# Designing a minibinder for a Corynebacterium XRE family transcriptional regulator

The starting design is an 82-residue minibinder that rests its first two helices, and the loop between them, against an XRE family transcriptional regulator from Corynebacterium. All structures and outcomes here are computed by a model, and none has been tested experimentally.

Target sequence: MTVNEKRGGDSVSYAVKVKREQMNELRRLTRKNETEMAKTIGVSRGTYRRAMEGENVSAAFIAGASLGFQVPFDSLFYTVETATKQAA

Starting design: MSKALEIYEEFVKQQKNNMKKYLKEIKNYPGIDEKDFKKAIKKKQKKLAKDFFEELVKSGEVSSEEAEEMLDEVLEELEKLD

The two are predicted to dock like this:
Amino acid sequence: MTVNEKRGGDSVSYAVKVKREQMNELRRLTRKNETEMAKTIGVSRGTYRRAMEGENVSAAFIAGASLGFQVPFDSLFYTVETATKQAA
Amino acid sequence: MSKALEIYEEFVKQQKNNMKKYLKEIKNYPGIDEKDFKKAIKKKQKKLAKDFFEELVKSGEVSSEEAEEMLDEVLEELEKLD
Repeated sequence: MTVNEKRGGDSVSYAVKVKREQMNELRRLTRKNETEMAKTIGVSRGTYRRAMEGENVSAAFIAGASLGFQVPFDSLFYTVETATKQAA
Repeated sequence: MSKALEIYEEFVKQQKNNMKKYLKEIKNYPGIDEKDFKKAIKKKQKKLAKDFFEELVKSGEVSSEEAEEMLDEVLEELEKLD
């Protein structure tokens, strides 16, 4: 969590997630299996799988996918606003 | 070496354009720390450079010694990217 925008009542933070359908389409177009996708991105297969299941992705994941596939961020990723600063 | 120089220059140019492009895109993604992302891009670009020159040696387009020299220069250039 790095940059927060102006807030209404609490801090707002953001996370980045994979557009699952778009990532699957890229996998089909490149004719790769999940292991090969993870290798191209530069992450473990487990990390790739958790991202496809909706886990937040790291800067390394985003950089690896963007450079590995030569695609814009918006083709594979989107941001979500998390509800609050961590409370517990 | 002039063929190798052209290959080197095109690779570096492409990586400079990629860094510039993705640093622009990061501005729309507040969930990503720009410093962490820049470091991640450089790390990936260095890996891609190593793989690229390994393939050039395998194809016979450059010698192992030429590839090491070019790779050292590429890595220095990638470290300087803004």

From the binder's first helix, N18, Y22, E25 and I26 meet the target between S66 and F73. In the binder's loop, Y29, P30 and I32 reach toward the target strand carrying Y14 and V16. From the binder's second helix, F37, A40, I41 and K44 cover the largely nonpolar target helix that runs through A59, I62, A63 and L67.

## Design 1

Q: What does M19K, in the binder's first helix, do?

A: It ranks about level with the start, which remains the best design so far. Neither methionine nor lysine holds a steady contact with the target, which probably explains why the added charge matters little. The binder's neighboring N18 loses contact with target L67 at no apparent cost.

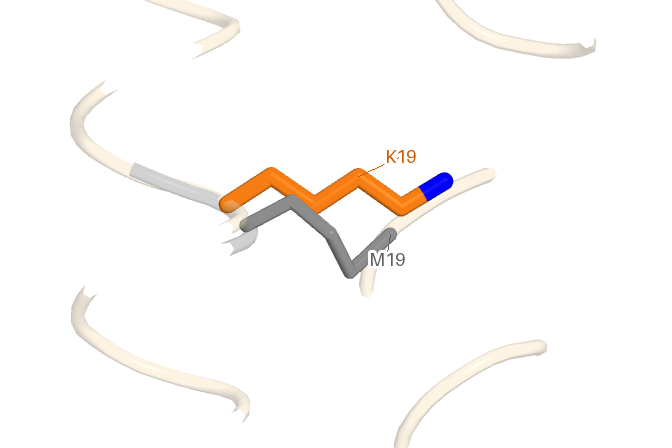
M19K is shown with no target residue near enough to draw, in the close-up colors of gray for the old side chain, orange for the new and blue for target residues. These views use one predicted model apiece and draw its polar contacts as dashes; only those that persist from model to model count as bonds in the text.

## Design 2

Q: How does the binder fare with K44E and L48K in its second helix?

A: It is far less likely to bind, by the model, and both replacements are dropped. Binder K44 originally hydrogen-bonds to the backbone of target T40 and lies against G64 and L67, while binder L48 grazes target L67. The new design cannot be placed reliably. Reversing one charge and adding another beside a nonpolar patch could each be harmful, but their effects cannot be separated.

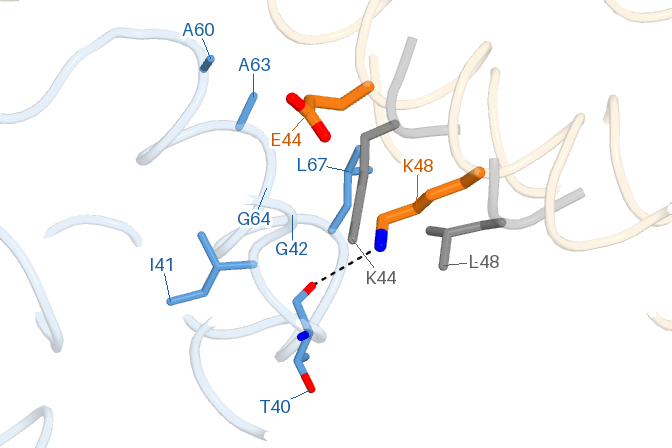
K44E and L48K are shown with target T40, I41, G42, A60, A63, G64 and L67.

## Design 3

Q: What follows from F37V, in the binder's second helix?

A: The design ranks far lower and is set aside. The phenylalanine ring spans target A59, I62, A63 and F73, whereas valine meets only M1. Binder Y22 and Y29 also lose contacts. A short, branched side chain seems unable to fill the ring's place on the target helix.

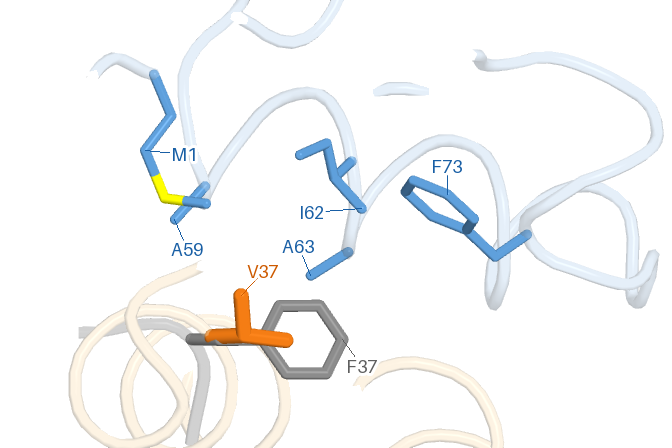
F37V is shown with target M1, A59, I62, A63 and F73.

## Design 4

Q: What is the effect of K44S, in the binder's second helix?

A: It is predicted to be tolerated, without displacing the start. Serine gives up the hydrogen bond to target T40 and only brushes A60, A63, G64 and L67. That bond and the positive charge therefore appear dispensable, so losing them is unlikely to explain design 2 by itself.

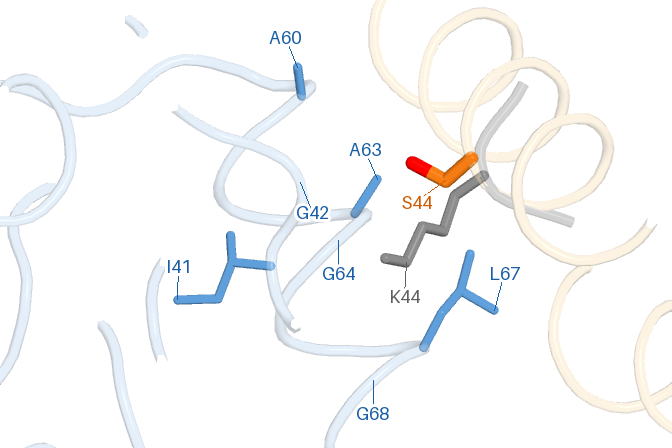
K44S is shown with target I41, G42, A60, A63, G64, L67 and G68.

## Design 5

Q: What happens with A40L, in the binder's second helix?

A: The replacement is predicted to be severely damaging and is not kept. Alanine's methyl group sits against target A59 and A60, and with leucine the model finds no dependable arrangement of the complex. The helices probably approach too closely here to admit a larger side chain.

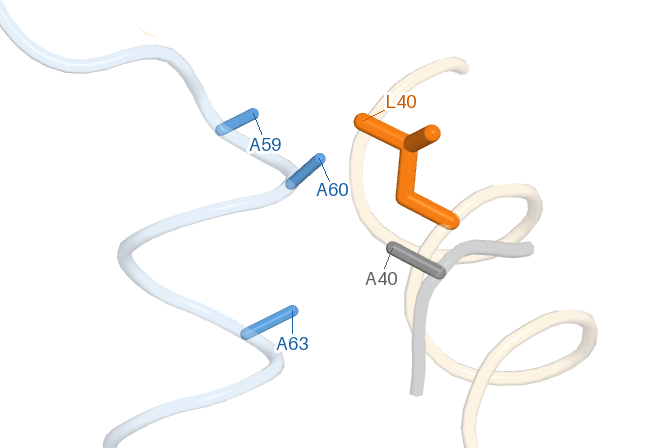
A40L is shown with target A59, A60 and A63.

## Design 6

Q: What comes of pairing E25L in the binder's first helix with L48I in its second?

A: The pair is far inferior by the score, so the start stays. Binder E25 touches target P72 and F73 and hydrogen-bonds to the F73 backbone. Leucine retains the F73 contact but has no polar group for that bond. Binder I48 meets target L67 more fully than L48 does, while binder Y29 loses its hydrogen bonds to target D74 and F77. Lost polar contacts may contribute, though neither replacement is tested alone.

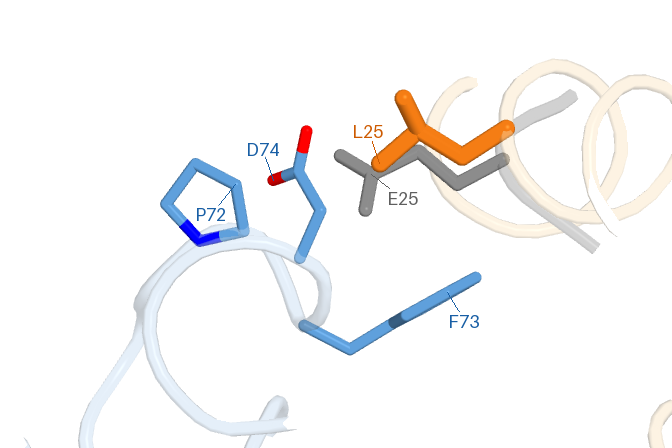
E25L is shown with target P72, F73 and D74.

## Design 7

Q: How does Y22L, in the binder's first helix, compare?

A: Its rank is essentially unchanged, and the start is retained. Tyrosine hydrogen-bonds to the backbone of target S66 and V71 and lies against S66, L67, V71 and F73. Leucine keeps only the S66 and L67 contacts, while binder I32 picks up target F73. Nonpolar cover appears sufficient at this position.

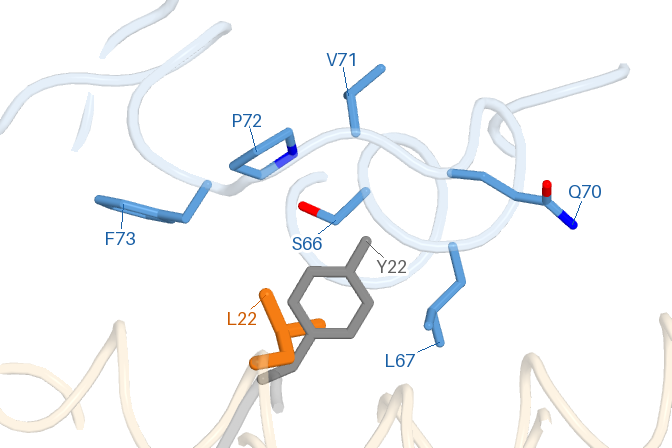
Y22L is shown with target S66, L67, Q70, V71, P72 and F73.

## Design 8

Q: What does the model make of Y29L, in the binder's loop?

A: It is expected to enhance affinity, and this becomes the best design so far. Tyrosine touches target V16, F73, F77, Y78 and T79, with hydrogen bonds to D74 and the F77 backbone. Leucine touches only F73. Binder I32 also gains target F73, while binder Y22 loses it, and binder I32 and F37 both leave target A59. The reduced contacts do not readily explain the gain, though a smaller side chain may let the loop settle more comfortably.

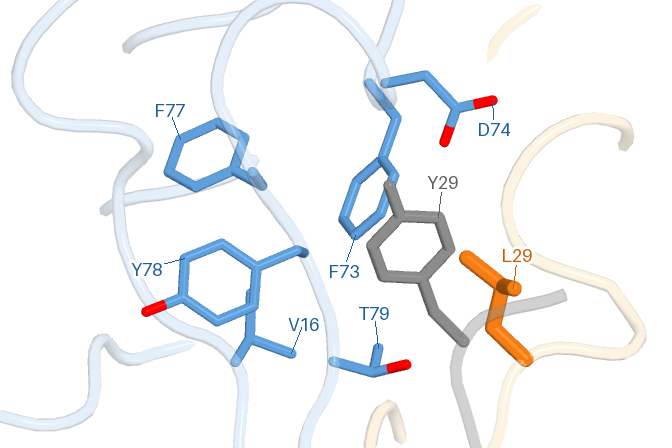
Y29L is shown with target V16, F73, D74, F77, Y78 and T79.

## Design 9

Q: With Y29L carried forward, what do F37L and K44Q do in the binder's second helix?

A: Together they rank far below design 8 and are discarded. Beforehand, binder F37 rests on target I62 and A63, and binder K44 reaches target T40, G64 and L67. Afterward, the binder's position is too uncertain to assign contacts. Designs 3 and 4 make the lost ring the likelier cause, but this pair cannot establish that.

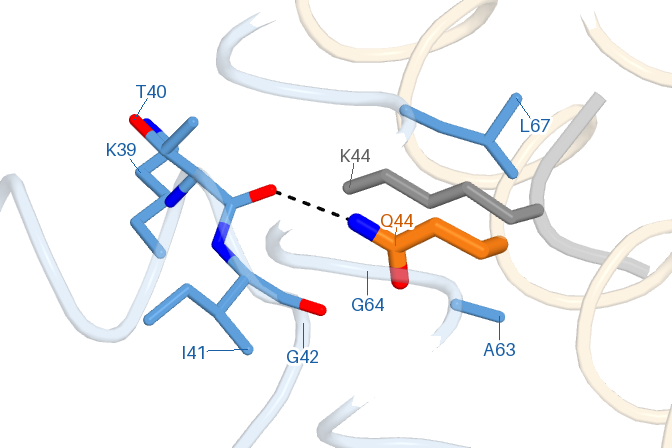
K44Q is shown with target K39, T40, I41, G42, A63, G64 and L67.

## Design 10

Q: What about S2T, at the start of the binder's first helix?

A: The score is much the same, and design 8 stays. Neither small polar residue makes a lasting contact with the target, so the extra methyl group presumably has nothing to act on.

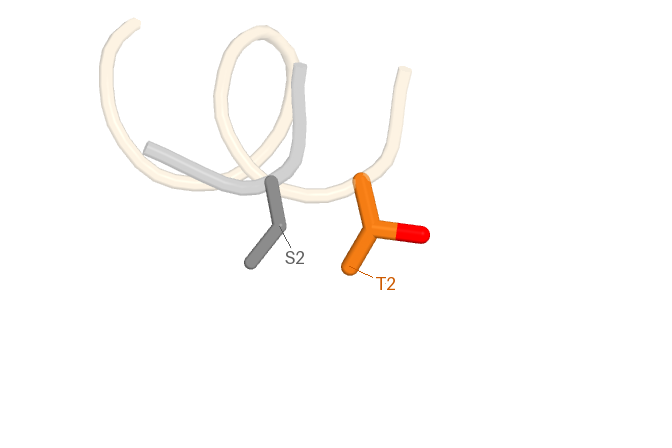
S2T is shown with no target residue near enough to draw.

## Design 11

Q: How does I32V, in the binder's loop, turn out?

A: It is expected to reduce affinity sharply and is not adopted. Isoleucine meets target V16, I62 and F73, but valine meets only A59, and binder F37 picks up target F73. Although just one carbon is removed, that reach seems necessary to bridge the target's nonpolar side chains.

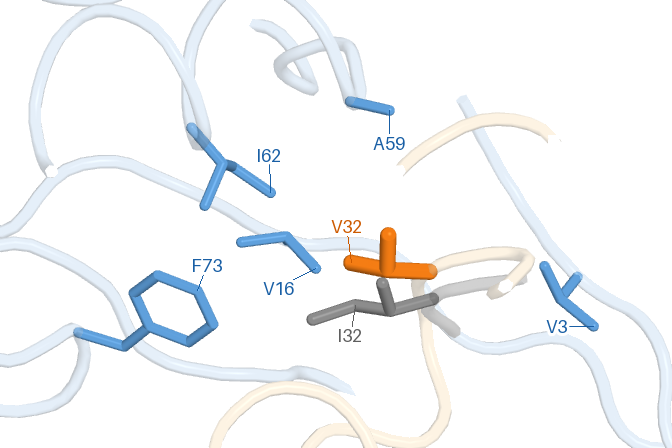
I32V is shown with target V3, V16, A59, I62 and F73.

## Design 12

Q: What results from Q15E in the binder's first helix with F37Y in its second?

A: This design ranks lower, leaving design 8 in place. Binder Q15 has no regular target contact, and glutamate just skims target L67. Tyrosine preserves the ring's contacts with target I62 and A63 and adds a hydrogen bond to S66. However, binder Y22 loses its packing against target V71, and binder I41 leaves target A63. The hydroxyl or the new charge may unsettle the fit, but neither is isolated.

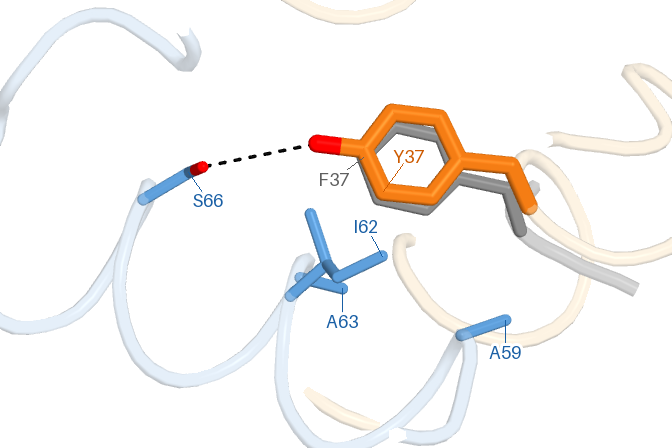
F37Y is shown with target A59, I62, A63 and S66.

## Design 13

Q: What do I26T in the binder's first helix and G31A in its loop do together?

A: The combination is superior by the score and becomes the best design so far. Threonine maintains isoleucine's contact with target F73. Where glycine only skirts target Y14 and V16, alanine settles against Y14, A15 and T79. Binder I41 loses target A63. The added methyl may fill a gap beside the target's strands and stiffen the loop, though the credit belongs to the pair.

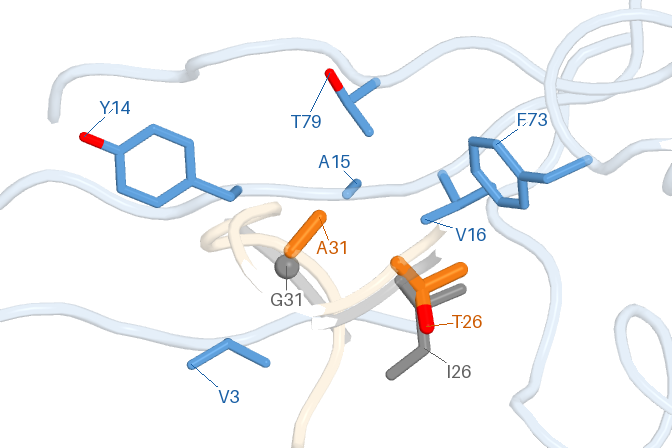
G31A and I26T are shown with target V3, Y14, A15, V16, F73 and T79.

## Design 14

Q: With I26T, Y29L and G31A in place, what does F37L do alone in the binder's second helix?

A: The design falls far below design 13 in rank and is dropped. Leucine keeps target I62 but loses A63, and a new contact between binder L48 and target L67 does not compensate. Being nonpolar is evidently not enough here, and the broad, flat ring probably matters.

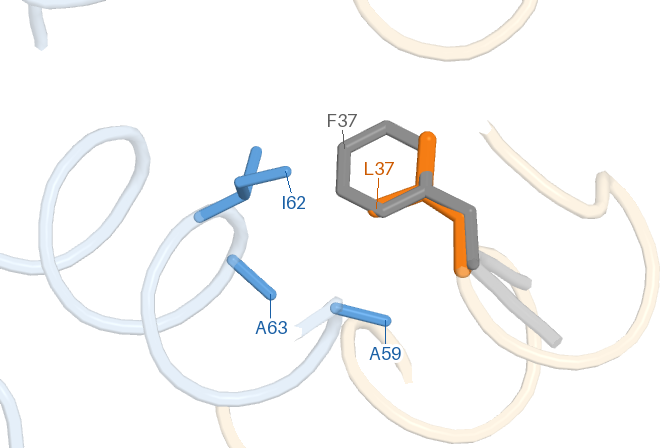
F37L is shown with target A59, I62 and A63.

## Design 15

Q: What happens when K21R, in the binder's first helix, accompanies F37L?

A: Binding is much less likely, by the model, so neither is kept. Binder K21 has no steady target partner, and arginine only grazes target V71 and P72. Leucine leaves target I62 and A63 for a faint touch on A59, and binder N18, Y22 and T26 each lose a contact. Given design 14, F37L could account for the decline.

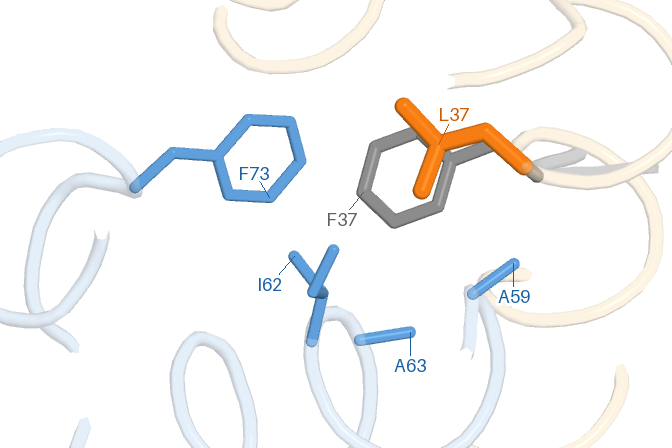
F37L is shown with target A59, I62, A63 and F73.

## Design 16

Q: How does F37L fare alongside L81M, near the binder's C-terminus?

A: The pair is predicted to be highly damaging, and design 13 stands. Binder position 81 has no stable target contact with either side chain. Binder L37 meets target F73 instead of I62 and A63, again suggesting that leucine cannot hold the ring's place.

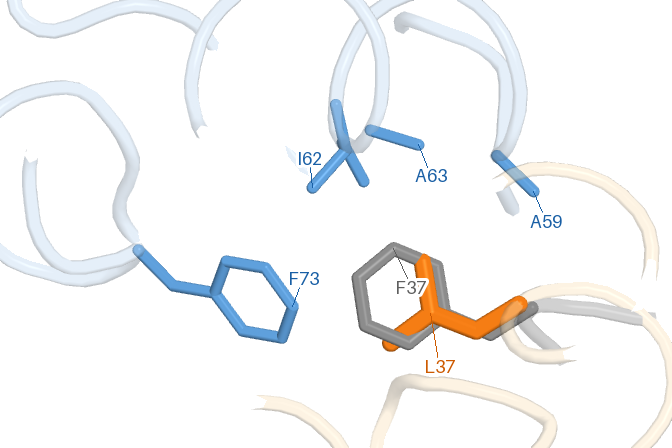
F37L is shown with target A59, I62, A63 and F73.

## Design 17

Q: What is the outcome of K21R in the binder's first helix with I32V in its loop?

A: The design is far inferior by the score and is not carried forward. Arginine adds only glancing contacts with target Q70 and V71. In design 13, binder I32 touches target M1 and F73, and valine retains only M1. Losing F73 echoes design 11, pointing to the shortened side chain as the likely cause.

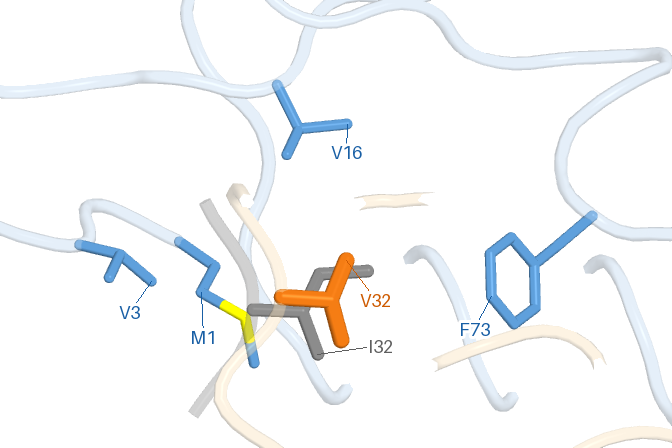
I32V is shown with target M1, V3, V16 and F73.

## Design 18

Q: What does Q45R, in the binder's second helix, do?

A: It is expected to reduce affinity greatly and is rejected. Glutamine lightly touches target L67, while the arginine design has no trustworthy placement. A long, charged side chain may suit this nonpolar edge poorly, but so slight a contact does not explain the size of the loss.

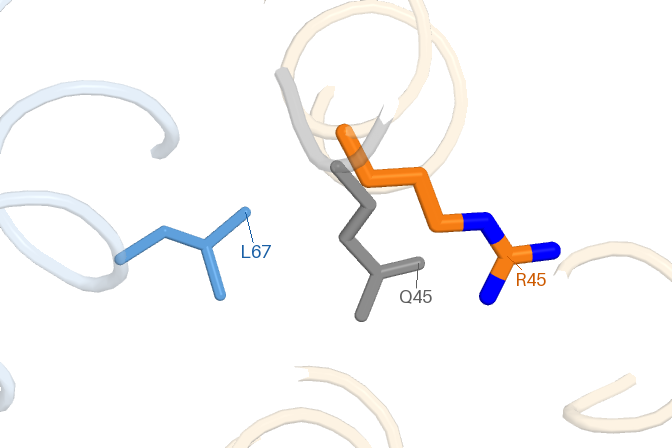
Q45R is shown with target L67.

## The overall best design

Design 13, carrying I26T, Y29L and G31A, ranks far higher than the start, and the model is confident about its interface.

Final sequence: MSKALEIYEEFVKQQKNNMKKYLKETKNLPAIDEKDFKKAIKKKQKKLAKDFFEELVKSGEVSSEEAEEMLDEVLEELEKLD

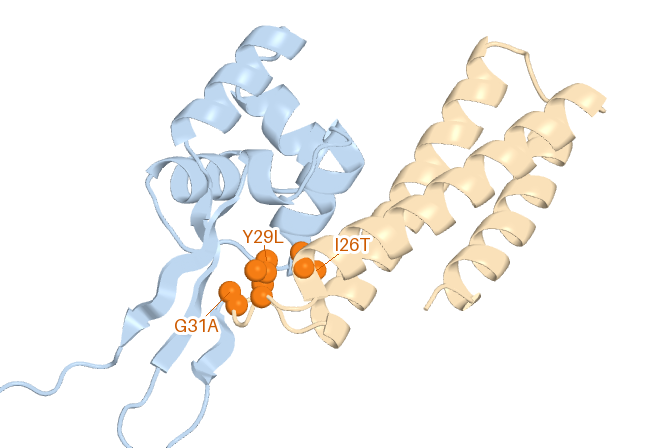
The final complex is shown with the target in pale blue, the binder in pale orange and the side chains that differ from the start as orange spheres.

## What this target wants from a binder

The predictions favor closely fitted nonpolar side chains. Against the target helix, they favor phenylalanine at binder position 37, covering target I62 and A63, and a small alanine at binder position 40, beside target A59, with binder I41 on target L67. In the binder's loop, they favor isoleucine at 32 and leucine over tyrosine at 29, both touching target F73. Binder A31, against target Y14, A15 and T79, is favored together with binder T26.

Hydrogen bonds appear less decisive: binder Y22 tolerates leucine and binder K44 tolerates serine. Binder E25, bonded to the target F73 backbone, is prudent to keep, though it is never changed alone.

In the binder, the predictions argue against smaller side chains at 32 or 37, leucine at 40 and arginine at 45. Less certainly, they also disfavor combining glutamate at 44 with lysine at 48, near target L67.